# Minibinder design review: bacterial acylphosphatase

The target is a bacterial acylphosphatase.

Target sequence: MRVARRYIISGRVQGVGFRFFTEAAAMREGIDGWVRNLPDGRVEVAAEGDADAMDRFERSVRHGPPAARVDDVDVTENVPTGATGFRTR

Starting minibinder sequence: MSEEEALDAALRFIREQVEAGRLSPEAEAILARHLRRRMREGGRYDDDQLDRSAFAVPKELERELDLTPAELSRAAEINGEANRLIDRILAQ

The two are predicted to dock like this:
């Protein structure tokens, strides 16, 4: 089953390799979507894929790369768009 | 002038971490090599370059050294702080 979610991630999450970490996790799990830095210091992820793969992907994002400190992850359920590929914006 | 000052400050910062016991000399060598590479490339990094560097350097530390997770995290934080110091000096 394909699911789509949007994540807003707070903490020390910019300039710590977060976007590349997220892209690597998405490639590993077959997740489509994108990641970007927000002007307020947060990171936004739009992701869709198989429900089980999405659960593993989400766990990776909550952990983050070694230099990151993830303080909060706000999750919103979305309707899959049919996007293909994952990219940094 | 500003670029030489930025590199010197960053290298001094990581040496201080070694002297404090927060960073090994082997990890320092890897961080220093990347800091010098950054300066040879013009010193200024955009958001993508900063994020790529912050992703890549800990990967090299992990590959080249037998670090505990805590040691890796500390070295990654020190690398980040050194690069932010460069950013601040170059922004002047």
């Amino acid at each position: 089953m394909r699911v789509a979610r949007r994540y807003i991630i707070s903490g020390r999450v910019q300039g710590v390799g977060f976007r590349f970490f997220t892209e690597a996790a998405a490639m590993r799990e077959g997740i489509d979507g994108w990641v970007r830095n927000l002007p307020d210091g947060r990171v936004e992820v739009a992701a869709e894929g198989d429900a089980d793969a999405m659960d593993r992907f989400e766990r990776s994002v909550r952990h983050g790369p070694p230099a990151a400190r993830v303080d909060d992850v706000d999750v919103t359920e979305n309707v899959p768009t049919g996007a293909t590929g994952f990219r940094t914006r | 002038m500003s670029e030489e000052e930025a590199l010197d400050a960053a290298l001094r910062f990581i040496r201080e971490q070694v002297e404090a016991g927060r960073l090994s000399p082997e990890a320092e060598a890897i961080l220093a090599r990347h800091l010098r590479r950054r300066m040879r490339e013009g010193g200024r990094y955009d958001d993508d370059q900063l994020d790529r560097s912050a992703f890549a350097v800990p990967k090299e530390l992990e590959r080249e050294l037998d670090l505990t997770p805590a040691e890796l995290s500390r070295a990654a934080e020190i690398n980040g702080e050194a690069n932010r110091l460069i950013d601040r000096i170059l922004a002047q």

Every structure and every effect on binding described here was computed rather than measured.

## Candidate 1

The starting design served as the template, and the first swap put glycine in place of its Ala54, a helix 3 residue resting against the target's Val16. Predicted affinity decreased sharply, and no reliable bound arrangement emerged. Glycine probably cost both a small nonpolar contact and some helix stability.

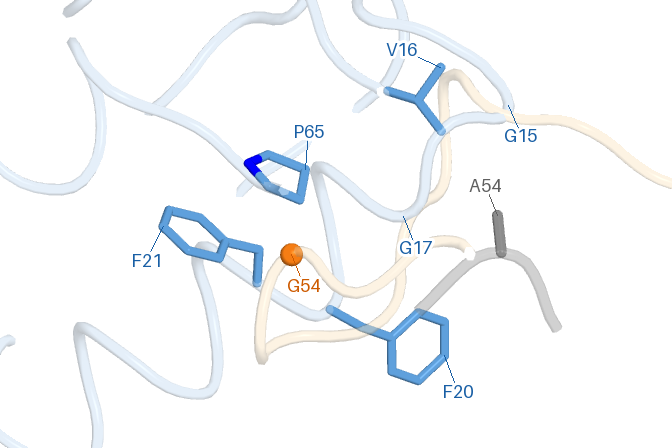
Glycine in place of Ala54, overlaid on the template's pose near target Val16, with the old side chain gray, the new residue orange and target residues blue. Here and below, any dashes link polar atoms that lie close in one sampled model; the text goes by what most predictions agree on, which may be fewer bonds.

## Candidate 2

Valine went in place of Arg52, which lay against the target's Phe20 from helix 3. The result was a poorer predicted binder with an uncertain pose. Arginine's long side chain can cover an aromatic ring that a short, branched valine may not reach.

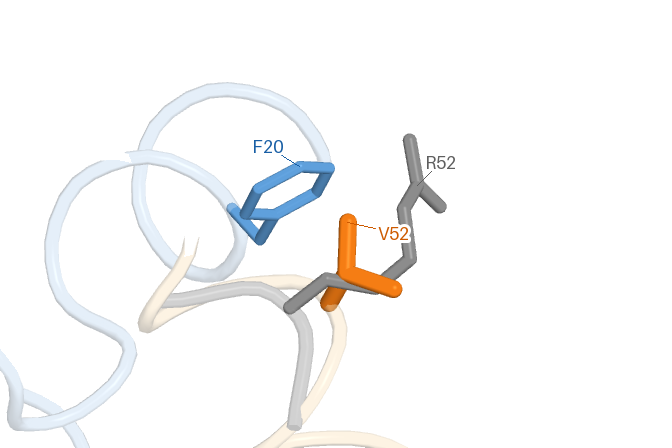
Valine in place of Arg52, overlaid on the template's pose beside target Phe20.

## Candidate 3

On helix 4, asparagine was tried in place of Ala76, which touched the target's loop residues Pro66 and Ala67. This was predicted to destabilize the complex severely, and the binder could not be placed with confidence. A larger, polar group likely suited this close, nonpolar contact badly.

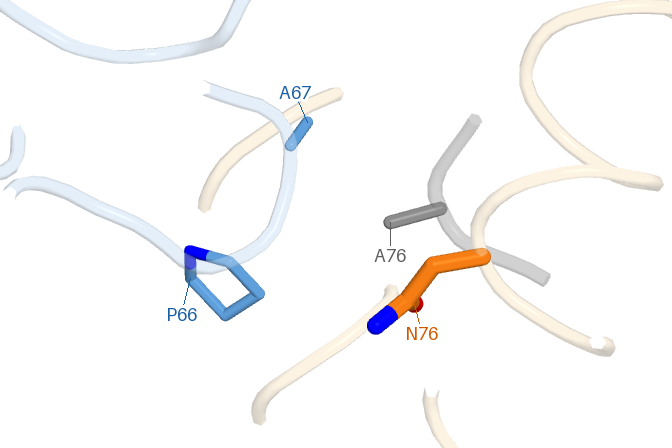
Asparagine in place of Ala76, with target Pro66 and Ala67.

## Candidate 4

Leucine in place of Ala76 offered the target's Pro66 and Ala67 a larger hydrophobic partner. Predicted affinity again fell steeply, with no dependable pose. Since polar and nonpolar replacements both lost, limited room was the likeliest explanation.

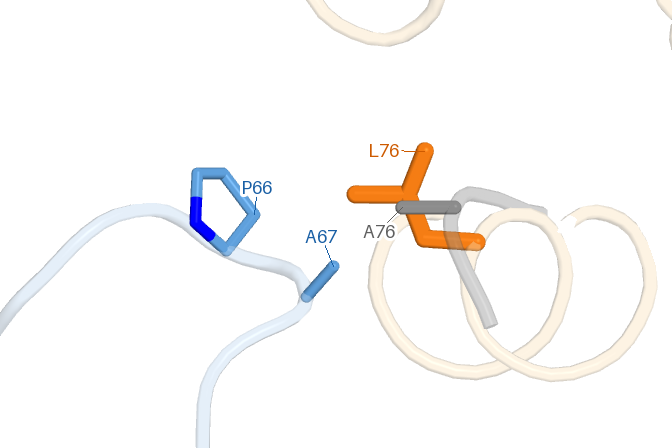
Leucine in place of Ala76, with target Pro66 and Ala67.

## Candidate 5

This candidate had alanine in place of Phe55, which met the target's helical Phe20 and Phe21, and tyrosine in place of Leu72, which met its Pro66. It was a much poorer predicted binder, without a settled position on the target. Lost aromatic packing or crowding by tyrosine could each have been responsible.

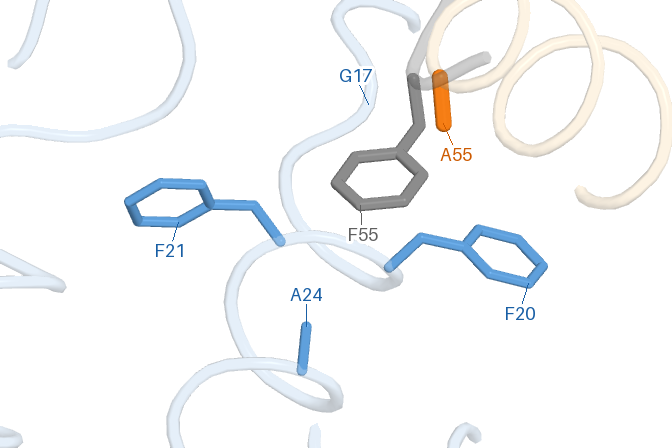
Alanine in place of Phe55, overlaid on the template's pose near target Phe20, Phe21 and Ala24.

## Candidate 6

Glutamine was put in place of Ala54, opposite the target's Val16. The complex was predicted to be far less stable, and its geometry was unresolved. Glutamine generally suits helices, so the trouble may have been a polar amide beside a nonpolar side chain.

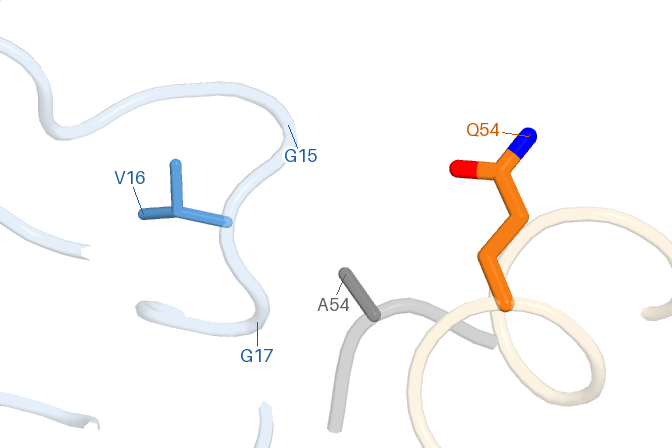
Glutamine in place of Ala54, overlaid on the template's pose near target Gly15, Val16 and Gly17.

## Candidate 7

Methionine in place of Ala54 brought another long side chain to the target's Val16. Predicted affinity increased, and this became the template. Met54 kept the Val16 contact and also reached the target's Gly15. Taken with glycine and glutamine, the result suggested that this loop rewarded added bulk when it was nonpolar.

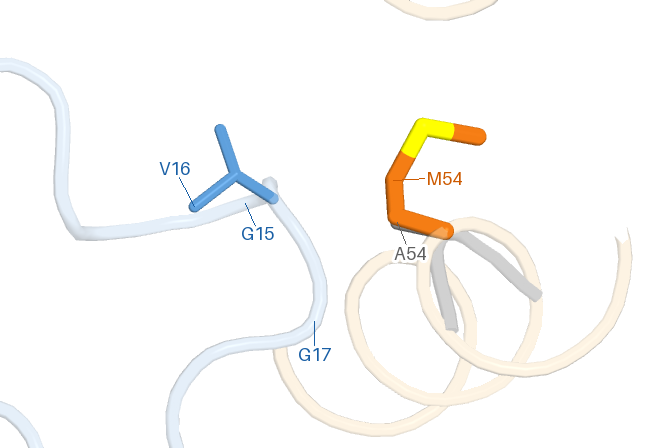
Methionine in place of Ala54, with target Gly15, Val16 and Gly17.

## Candidate 8

Glutamate went in place of Arg84, a helix 4 residue with no consistent target contact. The swap was predicted to destabilize the complex greatly. Glu84 formed a salt bridge with the target's Arg12, but the binder's Asp51 lost its hydrogen bond to the backbone of target Val16. The new pairing may have shifted the binder at the expense of a more valuable contact.

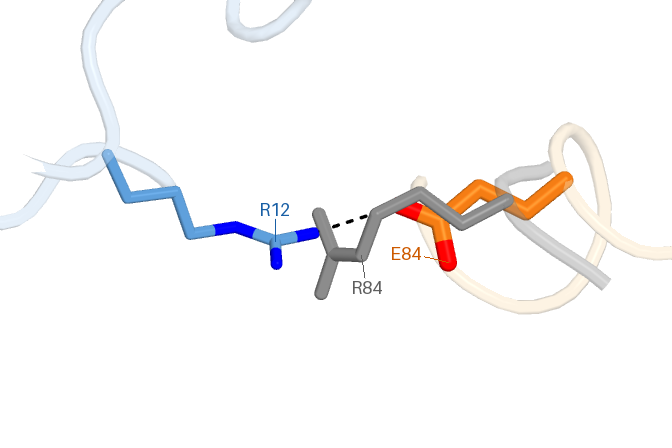
Glutamate in place of Arg84, with target Arg12.

## Candidate 9

Aspartate in place of Ser73, which only grazed the target's Pro66 in this template, was combined with leucine in place of Ala76, next to target Pro66 and Ala67. A large decrease in predicted affinity followed, with no trustworthy pose. Leu76 had already lost heavily alone, so this said little about aspartate.

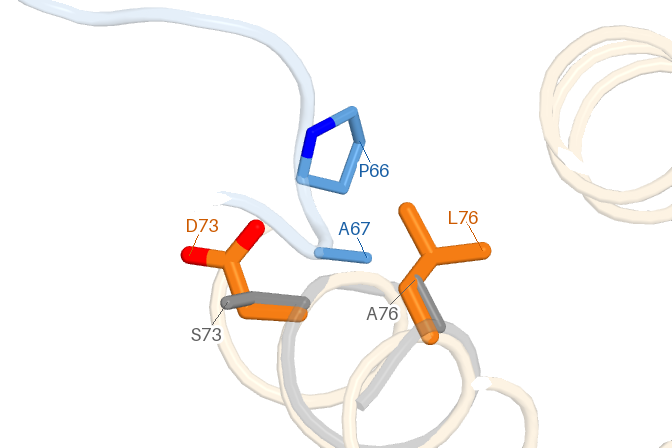
Aspartate in place of Ser73 and leucine in place of Ala76, overlaid on the template's pose near target Pro66 and Ala67.

## Candidate 10

Threonine went in place of Phe55, the partner of target Phe20 and Phe21, and phenylalanine in place of Glu77, which lightly touched target Arg12 and Ala67. The pair made a far poorer predicted binder whose placement was uncertain. Threonine probably could not replace the ring's packing, though losing an acid near the target's arginine may also have mattered.

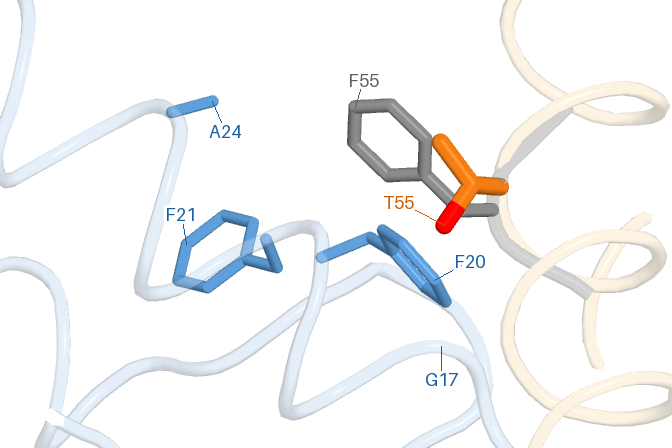
Threonine in place of Phe55, overlaid on the template's pose near target Phe20, Phe21 and Ala24.

## Candidate 11

Glutamate in place of Asp48, which formed a salt bridge with the target's Arg19, accompanied tryptophan in place of Ser73, at the edge of target Pro66. Predicted affinity dropped sharply, and no convincing complex was modelled. Tryptophan may have crowded the target's loop, but the longer acid was not tested separately.

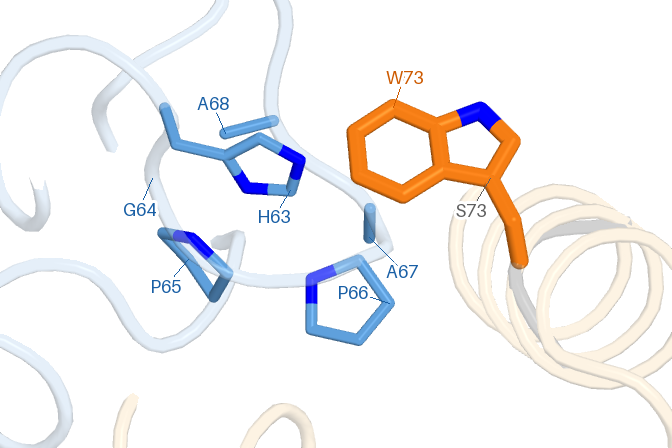
Tryptophan in place of Ser73, overlaid on the template's pose along the target segment from His63 to Ala68.

## Candidate 12

Arginine was placed on helix 1 in place of Glu4, which had no steady target contact, and glutamate on helix 3 in place of Asp47, which made a backbone hydrogen bond with the target's Arg19. Together they were predicted to stabilize the complex, and both entered the template.

Glu47 kept that bond, lay against target Arg19 and Asn37, and added a salt bridge to the former and a hydrogen bond to the latter. Arg4 still had no lasting target contact. Glutamate's extra reach was a plausible cause, although neither swap was isolated.

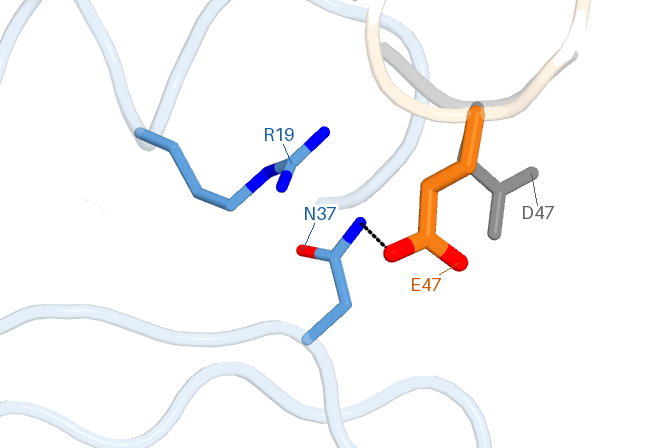
Glutamate in place of Asp47, with target Arg19 and Asn37.

## Candidate 13

This candidate carried isoleucine in place of Asp51 and tyrosine in place of Phe55, the neighbour of target Phe20 and Phe21. Asp51 had hydrogen-bonded to the target backbone at Gly15, Val16, Gly17 and Arg19, formed a salt bridge with Arg19 and touched Phe20. The complex was predicted to be strongly destabilized, with no reliable pose. Isoleucine could supply none of those polar bonds, a likely cost, while the effect of tyrosine's hydroxyl remained unknown.

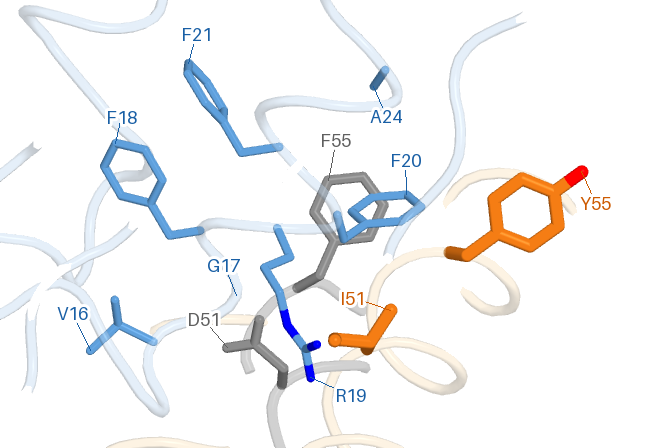
Isoleucine in place of Asp51 and tyrosine in place of Phe55, with target Val16 through Phe21 and Ala24.

## Candidate 14

Lysine in place of Asp48, the salt-bridge partner of target Arg19, came with glutamine in place of Leu50, which rested on target Gly15. This was a much poorer predicted binder, and its orientation stayed undefined. Lysine likely turned attraction into repulsion, and glutamine may also have weakened a nonpolar contact.

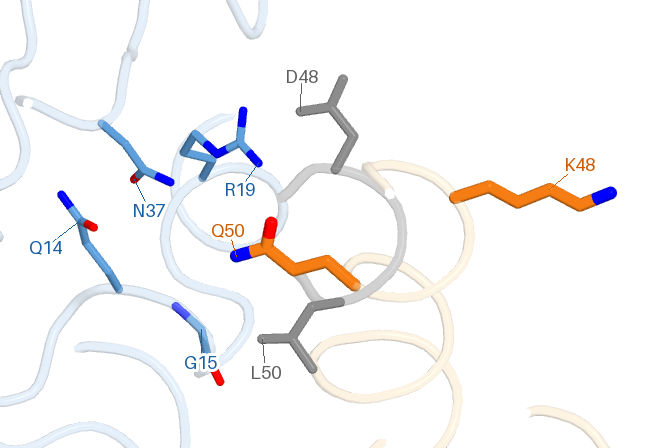
Lysine in place of Asp48 and glutamine in place of Leu50, overlaid on the template's pose near target Gly15 and Arg19.

## Candidate 15

Tryptophan went in place of Asp51, which bonded to the target backbone around Gly17 and paired with Arg19, and serine in place of Arg52, which covered target Phe20. Predicted affinity decreased greatly, leaving no credible pose. Both positions had been changed in earlier losing candidates, and losing either the carboxylate or the long arginine could have contributed.

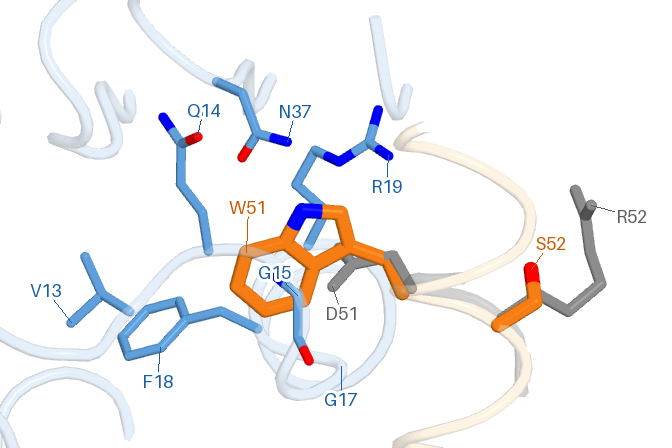
Tryptophan in place of Asp51 and serine in place of Arg52, overlaid on the template's pose near target Gly15, Gly17 and Arg19.

## Candidate 16

Glycine was tried in place of Pro58, a helix 3 residue that just brushed the target's Pro66. Predicted affinity increased greatly, making this the new template. Gly58 touched Pro66 just as lightly, and the binder's Met54 lost its contact with target Gly15, so the contacts did not explain the gain. Removing a rigid proline may have let the helix settle more favorably.

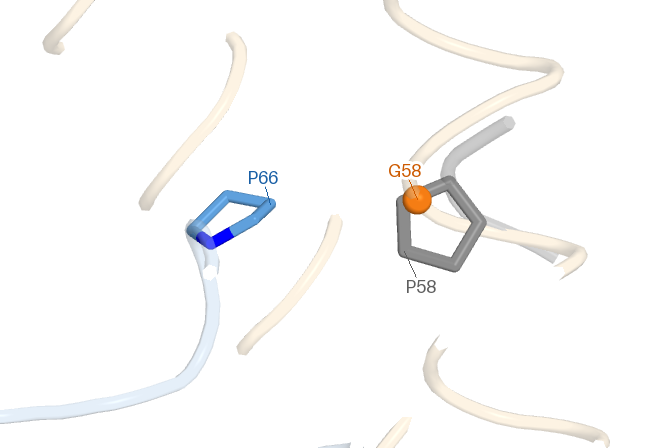
Glycine in place of Pro58, with target Pro66.

## Candidate 17

Glycine went in place of Glu47, which engaged target Arg19 and Asn37, and valine in place of Glu77, which now lay against target Arg12 in a salt bridge. The swaps were predicted to destabilize the complex and were not kept. Gly47 retained only the backbone hydrogen bond with Arg19, while Val77 touched target Ala67 instead of Arg12. The lost salt bridges probably outweighed that small nonpolar contact, though their shares could not be separated.

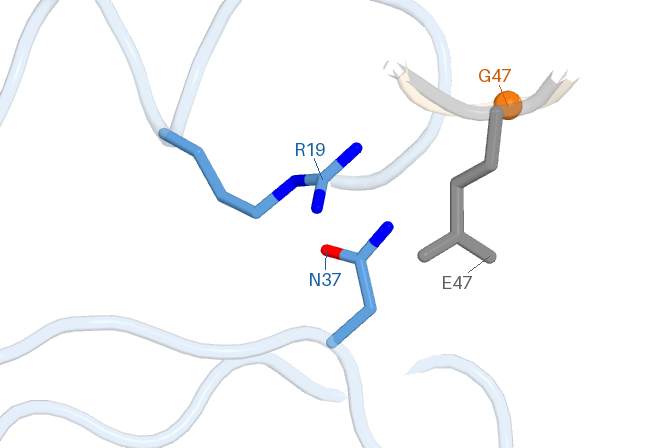
Glycine in place of Glu47, with target Arg19 and Asn37.

## The final design and what the predictions favor

Candidate 16 was the best overall, carrying Arg4, Glu47, Met54 and Gly58. It was a far better predicted binder than the starting design, with a confidently modelled interface.

Final sequence: MSEREALDAALRFIREQVEAGRLSPEAEAILARHLRRRMREGGRYDEDQLDRSMFAVGKELERELDLTPAELSRAAEINGEANRLIDRILAQ

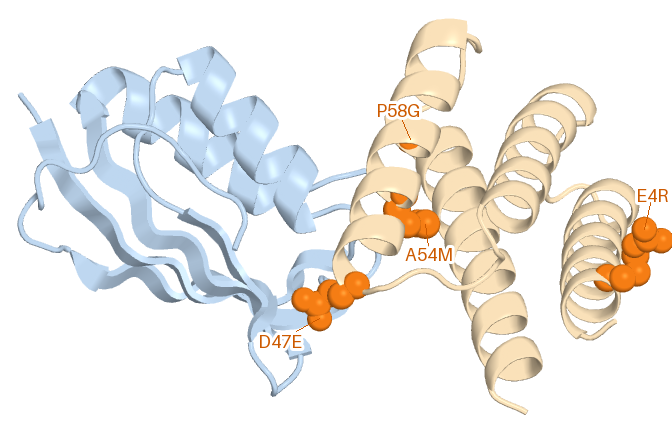
The final complex, with the target pale blue, the binder pale orange and the side chains that differ from the start shown as orange spheres.

The predictions favored acids on binder helix 3 around the target's Arg19. Asp51 was the best connected, also bonding to the backbone of the adjoining Gly15–Gly17 loop. Asp48 added a salt bridge, and Glu47 reached target Asn37 as well. Every candidate that removed one of these charges lost, although each carried a second swap.

Beside the acids, the predictions favored nonpolar packing: binder Leu50 on target Gly15, Met54 on Val16, and Phe55 on Phe20, Phe21 and Ala24, with the long Arg52 side chain also covering Phe20. At binder position 58, glycine was strongly preferred to proline, for reasons the contacts left open.

On helix 4, the favored arrangement set Leu72 and a small Ala76 against the target's Pro66–Ala67 loop, with Ser73 hydrogen-bonded to the Pro66 backbone and Glu77 paired with target Arg12. On the binder, the predictions argued most directly against larger side chains at 76, glycine or glutamine at 54, valine at 52, and glutamate at 84, which lost heavily despite gaining a salt bridge.